The target is large ribosomal subunit protein uL22 from Spirochaetota: MEAKKGYKAVAKNLPMSPTKIRPIANNLRKRPVVEAVAILETLPNKGAGFLKKVIESATANALFQNSKLDEEMLYIKELLVDGGPIQKRIWPRSRGKADRLLKRSSHISVVVDEIGNTGE

The starting binder is a nanobody: QVQLVESGGGLVQAGGSLRLSCAASGSVLSSNLMGWYRQAPGKQRELVAAINSDGSIKYADSVKGRFTLSRDNAKNTVYLQMNSLKPEDTAVYYCNVLISRRYWGQGTQVTVSS

Backbone model:
Amino acid sequence: MEAKKGYKAVAKNLPMSPTKIRPIANNLRKRPVVEAVAILETLPNKGAGFLKKVIESATANALFQNSKLDEEMLYIKELLVDGGPIQKRIWPRSRGKADRLLKRSSHISVVVDEIGNTGE
Amino acid sequence: QVQLVESGGGLVQAGGSLRLSCAASGSVLSSNLMGWYRQAPGKQRELVAAINSDGSIKYADSVKGRFTLSRDNAKNTVYLQMNSLKPEDTAVYYCNVLISRRYWGQGTQVTVSS
């Protein structure tokens, strides 16, 4: 298989700033999928949940496309956290004026591939 | 936490039919990958049929046209209708769901006599 092959999943428009997700994502790259998911399961924050769901989706796509794979045979080849659309929201205040708030969103892109796949 | 209950296996003559059921309980969603694998004695476990989150269904080449996979989302159950059974289909059939990891049923024996 070529070195660029793998199994991809994307989650778009997640309601969280990429700056809250990236520190978690940085610790997951190149890890086996089962290890990455185990790490994410120990984390209580919402960003870990988003990462876990996207990694699970990529794993499902891999196992669906190649029936000889198990999740234990996969590692996180790529993991990208990008900024998504910014929503401008109005926050009501007690003085009858509203503040303008920026609600940031994120896109997460995951590629998983077979452990030991060097693109030979 | 996740429990899979398989049923419908048994002994059948070649050319016959069986319908396998797999009822999932716990934290299983219709978006989870579910499917059927089988393992004959002395052979590796192989995919029979799977349904992905988007509803796409895949079959092993050896069962295409004979087996039909379906899902009842309201009951969290997948079905494998097996028609025109052959002795080569003899195996233990396992239901499977992928959440954070694969969860497996305990298996149901299918035996096809000639």

The site is a helical stretch of the target from Glu56 to Gln65, together with the residues that follow it up to Glu71. Ala60, Leu63 and Phe64 form a hydrophobic patch, with acidic residues on either side. All structures and outcomes here are computed predictions, with no experimental check. Numbering runs sequentially along each chain rather than following an antibody scheme, and mutations are always in the binder.

The first mutant combines K58R, L98Y and S100G. In CDR2, Lys58 lies against target Phe64 and hydrogen-bonds to the backbone there and at Gln65. In CDR3, Leu98 rests on target Thr59, Ala60 and Leu63, while Ser100 grazes Val37, Glu41 and Glu56. Predicted binding is improved, and this becomes the working design. Tyr98 keeps the leucine's contacts and also reaches target Glu56 and Glu71, Arg58 contacts Phe64 and Gln65 without the hydrogen bonds, and Gly100 only brushes Glu56. The tyrosine's wider coverage of the helix is a plausible cause, though it is not isolated.

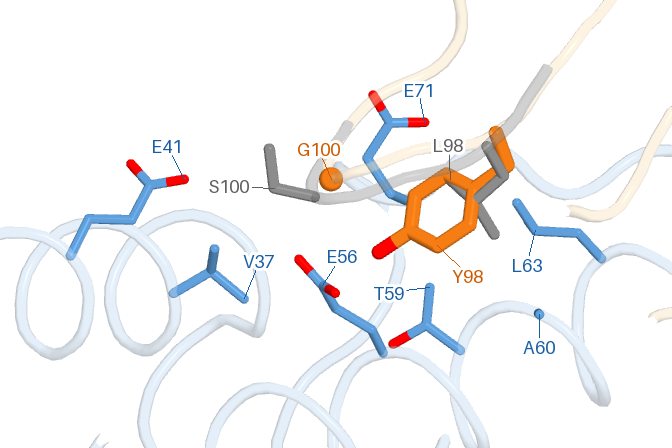
L98Y and S100G near target Glu56, Thr59, Ala60, Leu63 and Glu71, with old side chains in gray, new ones in orange and target residues in blue. Dashes in these pictures mark polar contacts in a single prediction; the text counts only contacts that most of the models share.

Next come S30N, A50L and R102Q. Ser30 has no stable contact, and Ala50 touches target Phe64. Arg102 lies against target Leu63 and Glu71, forms a salt bridge with Asp70, and has hydrogen bonds to Leu69 and Glu71. The set is predicted to be neutral and is not kept. Asn30 stays off the target, Leu50 still meets Phe64, and Gln102 hydrogen-bonds to Asp70 and Glu71. A neutral polar side chain can apparently stand in for the salt bridge.

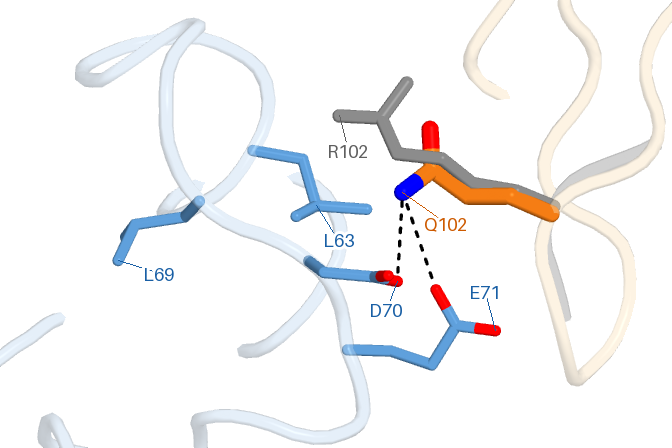
R102Q beside target Leu63, Leu69, Asp70 and Glu71.

L33R, N52G, R101L and R102H involve all three CDRs. Leu33 sits on target Ala60, Leu63 and Phe64, and Asn52 touches Phe64 while hydrogen-bonding to Asn61. Arg101 skims target Glu71, and Arg102 pairs with Asp70. Predicted binding is sharply reduced, with no reliable pose from which to read contacts. Putting a charge on the hydrophobic patch at position 33 is one likely cost.

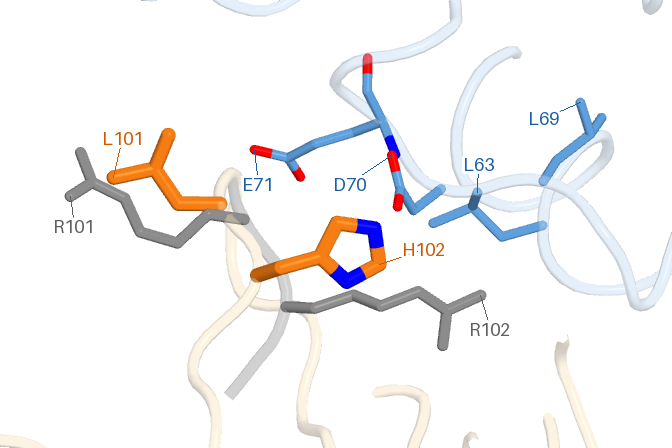
R102H and R101L with target Leu63, Leu69, Asp70 and Glu71.

L33R is also tried with I57L and Y98W. Leu33 and Tyr98 share target Ala60 and Leu63, whereas Ile57 hardly meets Phe64. This mutant scores far below the working design and cannot be placed with confidence. Both arginine and tryptophan are larger than the residues they replace, so crowding over the helix may add to the cost of burying a charge.

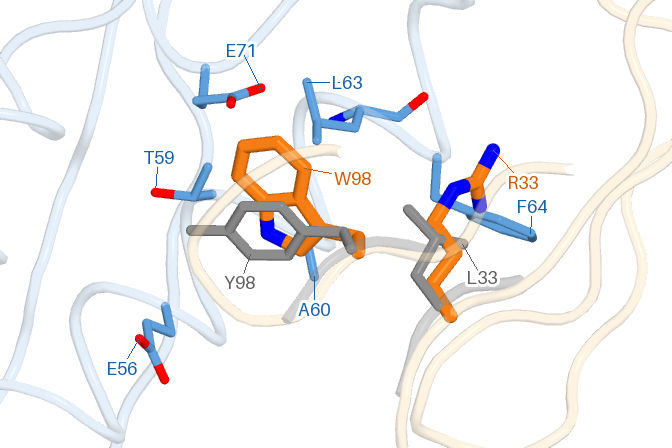
Y98W and L33R overlaid on the working design's pose, near target Thr59, Ala60, Leu63 and Phe64.

The following mutant carries R58K, Y98N, R101S and R102E. Arg58 contacts target Phe64 and Gln65, Tyr98 spans the helix face, and Arg101 and Arg102 lie by the acidic Asp70 and Glu71 pair. The combination is predicted to be strongly deleterious, and its pose is uncertain. Asparagine offers little to a nonpolar surface, and Glu102 could repel the target's acids. Lys58 is a weaker suspect, since the starting binder has it.

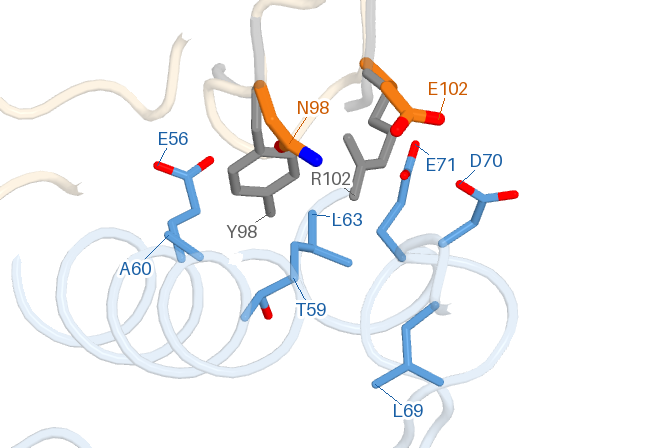
Y98N and R102E superposed on the working design's pose, by target Ala60, Leu63, Asp70 and Glu71.

I51Q, S56I and Y98H alter two neighbors of target Phe64, the marginal Ile51 and the closer Ser56, along with the tyrosine over Thr59, Ala60 and Leu63. Predicted binding is greatly reduced, and no clear complex emerges. Histidine keeps a ring but is smaller and more polar than tyrosine. Position 51 usually points into a nanobody's core, so glutamine there might also unsettle CDR2.

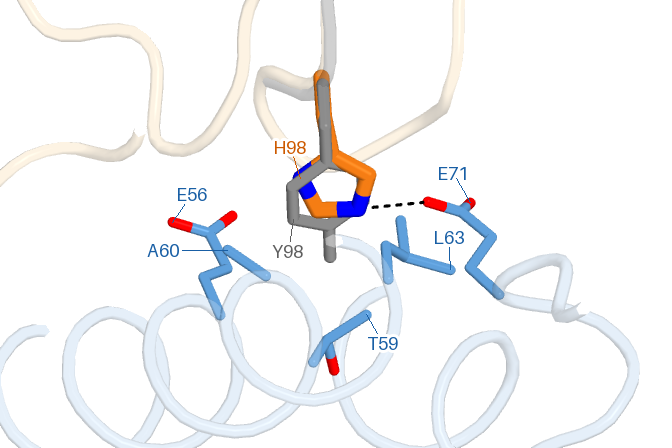
Y98H facing target Glu56, Thr59, Ala60, Leu63 and Glu71.

In N52A, R58N and R101N, the residues replaced are the hydrogen-bond partner of target Asn61, the arginine along Phe64 and Gln65, and the arginine just within reach of Glu71. The mutant scores far below the working design, without a dependable pose. Tyr98 and Leu33 are intact, so they are evidently not enough. Shortening two side chains beside target Phe64 may leave its ring poorly covered.

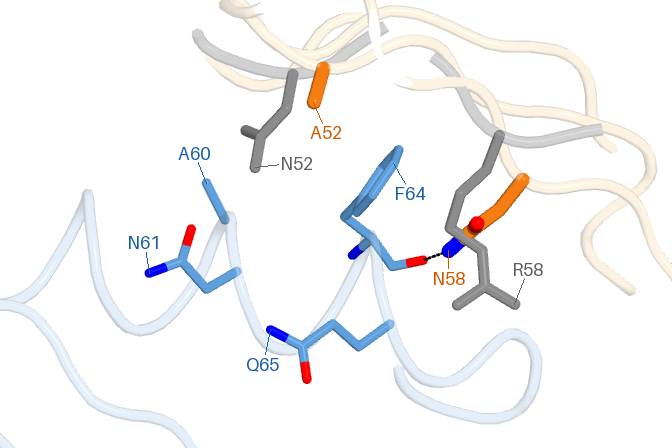
R58N and N52A around target Asn61, Phe64 and Gln65.

A50F, N52I, S56I and I57L all fall in CDR2. Ala50, Asn52 and Ser56 line the space around target Phe64, with Ile57 at its edge. These mutations are predicted to be highly deleterious, and the binder finds no settled position. Added hydrophobic bulk might seem to suit a phenylalanine, but enlarging three lining residues together probably leaves it too little room.

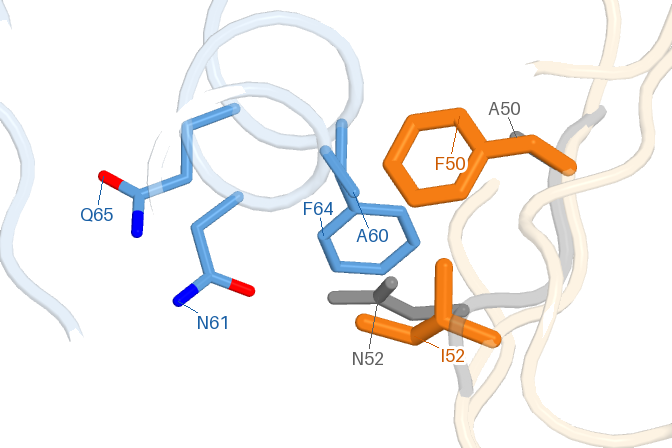
N52I and A50F laid onto the working design's pose, next to target Asn61, Phe64 and Gln65.

Another mutant joins R58Y, G100K, R101K and R102H. Arg58 flanks target Phe64, Gly100 and Arg101 lightly touch Glu56 and Glu71 respectively, and Arg102 makes the Asp70 salt bridge. Predicted binding is much reduced, with no trustworthy pose. Although lysines could complement the nearby acids, losing the glycine may strain CDR3, and rigid rings may be poor substitutes for flexible arginines.

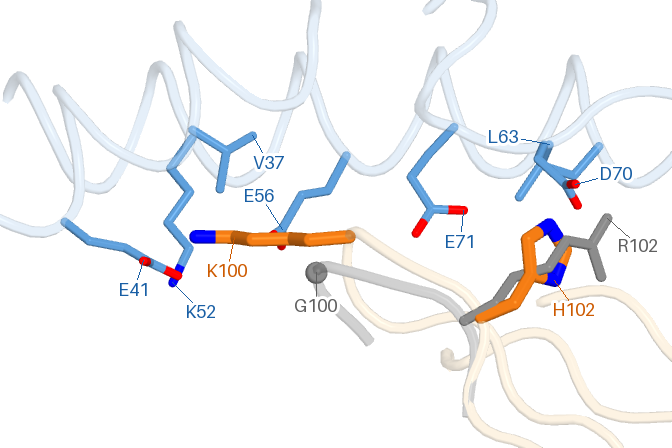
R102H and G100K overlaid on the working design's pose, near target Glu41, Glu56, Asp70 and Glu71.

Y98L, I99M and G100S restore two starting residues and change the one between them. Tyr98 reaches from target Glu56 to Glu71, Ile99 has no stable contact, and Gly100 brushes Glu56. The mutant scores below the working design but keeps a defined pose. Leu98 touches only target Thr59, Ala60 and Leu63, while Met99 and Ser100 make glancing contacts. Since Arg58 is retained, the earlier gain probably owes something to Tyr98 or Gly100, though Met99 clouds the comparison.

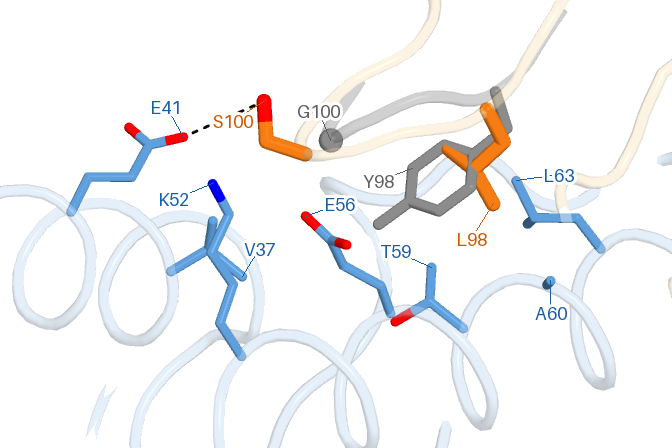
Y98L and G100S with target Val37, Glu41, Glu56, Thr59, Ala60 and Leu63.

L33I, R58I, Y98D and R102Y come next. Leu33, Tyr98 and Arg102 all touch target Leu63, and Arg58 lies against Phe64 and Gln65. The set is predicted to be severely deleterious, leaving the binding mode unresolved. Asp98 looks especially ill suited, as it would put a negative charge on a nonpolar surface between target Glu56 and Glu71.

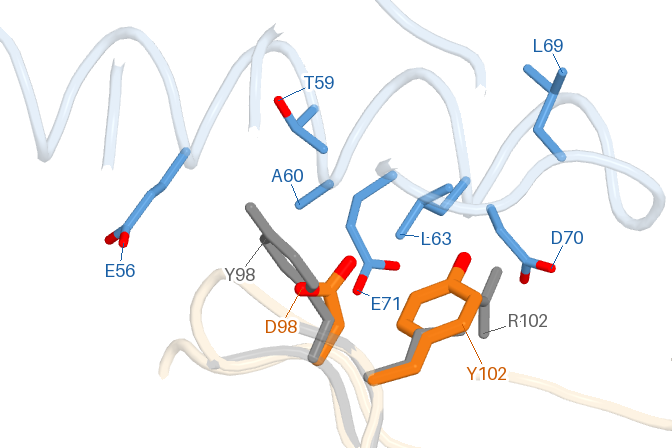
Y98D and R102Y superposed on the working design's pose, by target Glu56, Leu63, Asp70 and Glu71.

With N52L, R58Y and G100D, the affected contacts are those of Asn52 with target Asn61 and Phe64, Arg58 with Phe64 and Gln65, and Gly100, faintly, with Glu56. Predicted binding is reduced by a wide margin, and no convincing pose is found. Leucine cannot make the asparagine's hydrogen bond, tyrosine may crowd target Phe64, and aspartate would sit near a like charge.

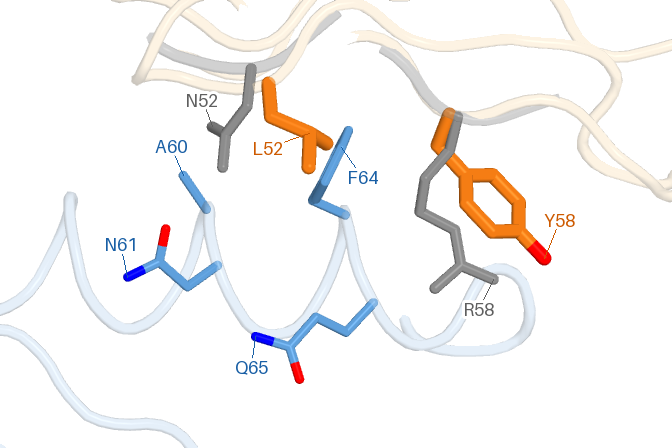
R58Y and N52L laid onto the working design's pose, around target Asn61, Phe64 and Gln65.

A50V, N52I, R58M and Y98N replace three residues that touch target Phe64, plus the tyrosine covering Thr59, Ala60 and Leu63. The result scores far below the working design and has no well-defined complex. Branched side chains may fit badly around the target's ring, while Asn98 gives up most of the tyrosine's surface. Either could account for the loss.

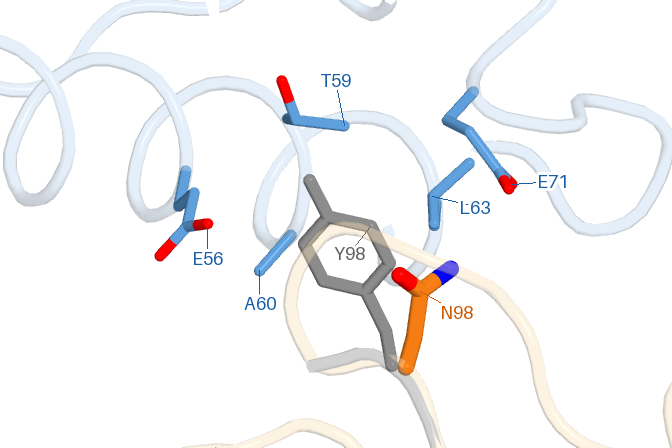
Y98N overlaid on the working design's pose, opposite target Glu56, Thr59, Ala60, Leu63 and Glu71.

The next set is L33K, N52S, R58Q and R101L. Leu33, Asn52 and Arg58 surround target Phe64, and Arg101 is at the fringe by Glu71. Predicted binding is heavily reduced, and the binder's placement is unreliable. As with arginine, lysine at position 33 would bring a charge onto the hydrophobic patch, though the accompanying mutations may share the blame.

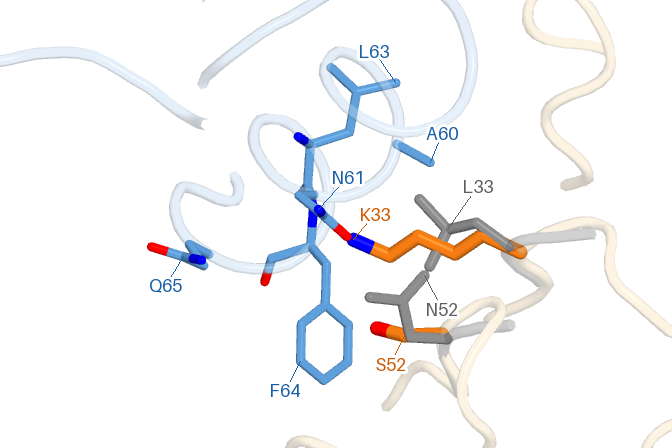
L33K and N52S superposed on the working design's pose, near target Ala60, Asn61, Leu63 and Phe64.

N32L, S56E and I99A change two residues with no lasting target contact, Asn32 and Ile99, and one that touches target Phe64, Ser56. The mutant is predicted to be beneficial and becomes the working design. Leu32 now rests on target Glu56 and Ala60, while its neighbor Leu33 loses contact with Ala60. The binder's new Glu56 still touches target Phe64, and Ala99 stays clear. Extending the nonpolar contact along the helix with Leu32 is the most visible explanation, but its share cannot be separated.

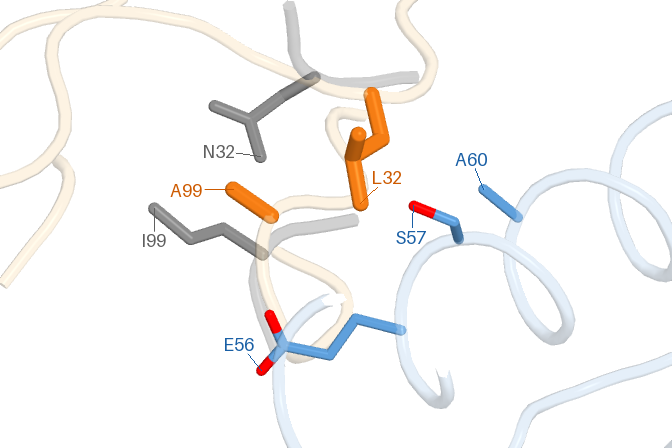
N32L and I99A with target Glu56, Ser57 and Ala60.

S30N, A50L and R102Q are then applied to this background. Ser30 is away from the target, Ala50 touches target Phe64, and Arg102 contacts Leu63, Leu69, Asp70 and Glu71. Predicted binding is essentially unchanged, so the working design stays. Asn30 makes no contact, Leu50 meets target Phe64, and Gln102 keeps Leu63 and hydrogen-bonds to Glu71. Binder Leu33 regains Ala60, and framework Arg45 takes up a salt bridge with Asp70, which may offset the one lost.

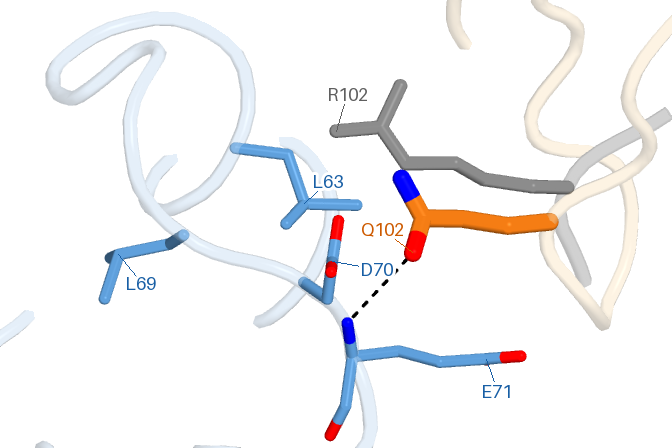
R102Q alongside target Leu63, Leu69, Asp70 and Glu71.

L29D, S30N and S31I, at CDR1 positions with no steady target contact, are combined with R102Q, which removes the arginine paired with target Asp70. This mutant scores above the working design and replaces it. Gln102 touches target Leu63 and hydrogen-bonds to Glu71, and framework Tyr37 gains a contact with Ser67. The new CDR1 residues still do not engage the target, so the contacts explain little. Because S30N and R102Q appeared in neutral mutants, Asp29 or Ile31 may help indirectly by shaping the loop.

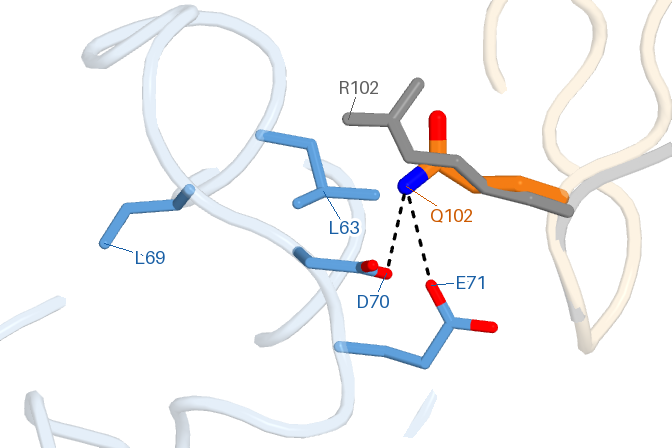
R102Q in this mutant, with target Leu63, Leu69, Asp70 and Glu71.

L32M, I57L, Y98L and R101M follow. Leu32 lies on target Glu56 and Ala60, and Tyr98 now covers Thr59, Ala60 and Leu63. Ile57 and Arg101 only skim target Phe64 and Glu71 respectively. Predicted binding is drastically reduced, with no credible pose. Leu98 supported a pose in earlier designs, so it is unlikely to be the whole cause. Changing both residues over target Ala60 at once may loosen the fit.

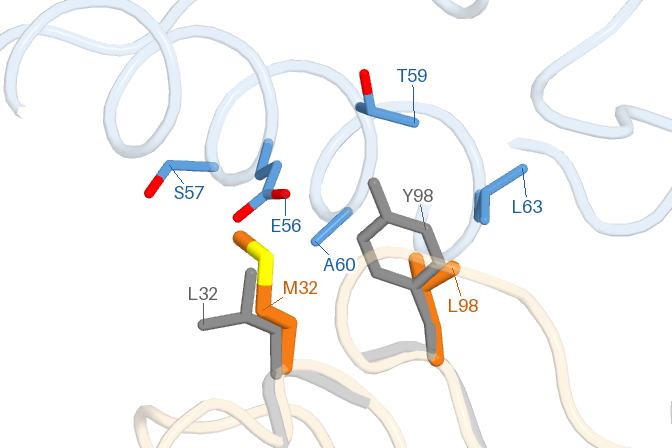
Y98L and L32M laid onto the working design's pose, by target Glu56, Thr59, Ala60 and Leu63.

L32I, N52H, R58K and Y98Q address both ends of the hydrophobic patch. Leu32 and Tyr98 meet at target Ala60, while Asn52 and Arg58 touch Phe64, the arginine also hydrogen-bonding to its backbone. The combination is predicted to be strongly deleterious and yields no firm pose. Glutamine would take the aromatic surface off the helix, and histidine may be too bulky beside target Phe64.

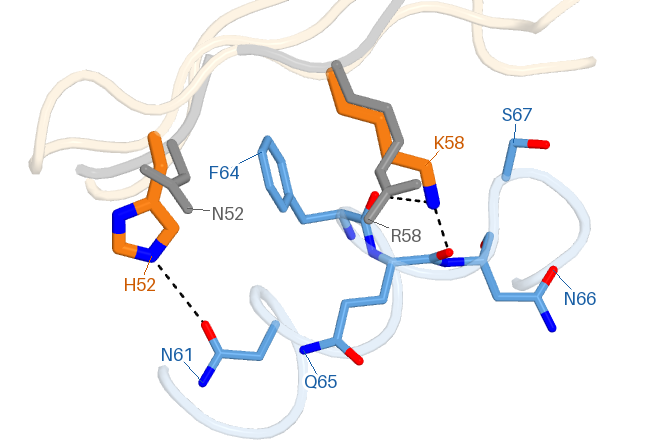
R58K and N52H near target Asn61, Phe64, Gln65 and Ser67.

The best design overall carries L29D, S30N, S31I, N32L, S56E, K58R, L98Y, I99A, S100G and R102Q. It scores far above the starting binder and has a confidently predicted interface: QVQLVESGGGLVQAGGSLRLSCAASGSVDNILLMGWYRQAPGKQRELVAAINSDGEIRYADSVKGRFTLSRDNAKNTVYLQMNSLKPEDTAVYYCNVYAGRQYWGQGTQVTVSS

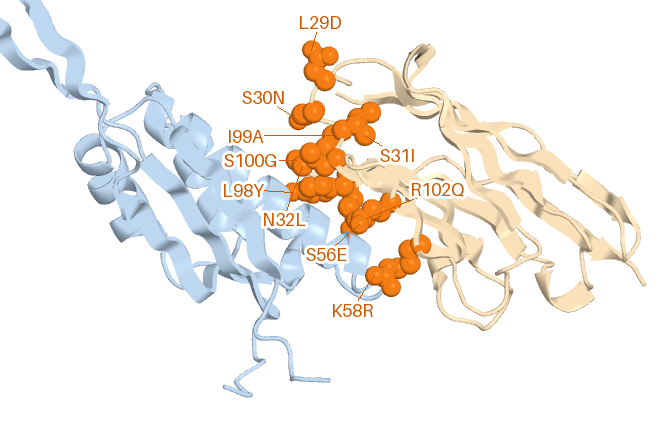
The final complex, with the target in pale blue, the binder in pale orange and side chains that differ from the start as orange spheres.

The predictions favor a binder that covers the target's Thr59, Ala60, Leu63 and Phe64 with well-fitted, largely nonpolar side chains. Tyrosine at binder position 98 and leucines at 32 and 33 provide that cover. Every mutant that replaces Tyr98 or Leu33 scores lower, although always with other mutations present.

Around target Phe64, the favored arrangement is a compact Asn52, alanine or leucine at 50, serine or glutamate at 56, and Arg58 reaching the target backbone. No replacement of Asn52 succeeds, yet its hydrogen bond to target Asn61 is absent from the final design, so its size and shape may matter more. Framework Tyr37 and Leu47 rest against target Ser67. Position 102 suits a long polar side chain, glutamine or arginine, that can touch target Leu63 and hydrogen-bond to Glu71, and its salt bridge to Asp70 appears dispensable.

The predictions argue against charge at binder position 33, small polar residues at 98, acids at 98 or 102, and several bulky substitutions together around target Phe64. Ile57 and Arg101 are also safest left alone, since they are only ever changed in mutants that score far lower, despite their slight contacts. These warnings all rest on combined mutations, so they apply more firmly to the combinations than to any single residue.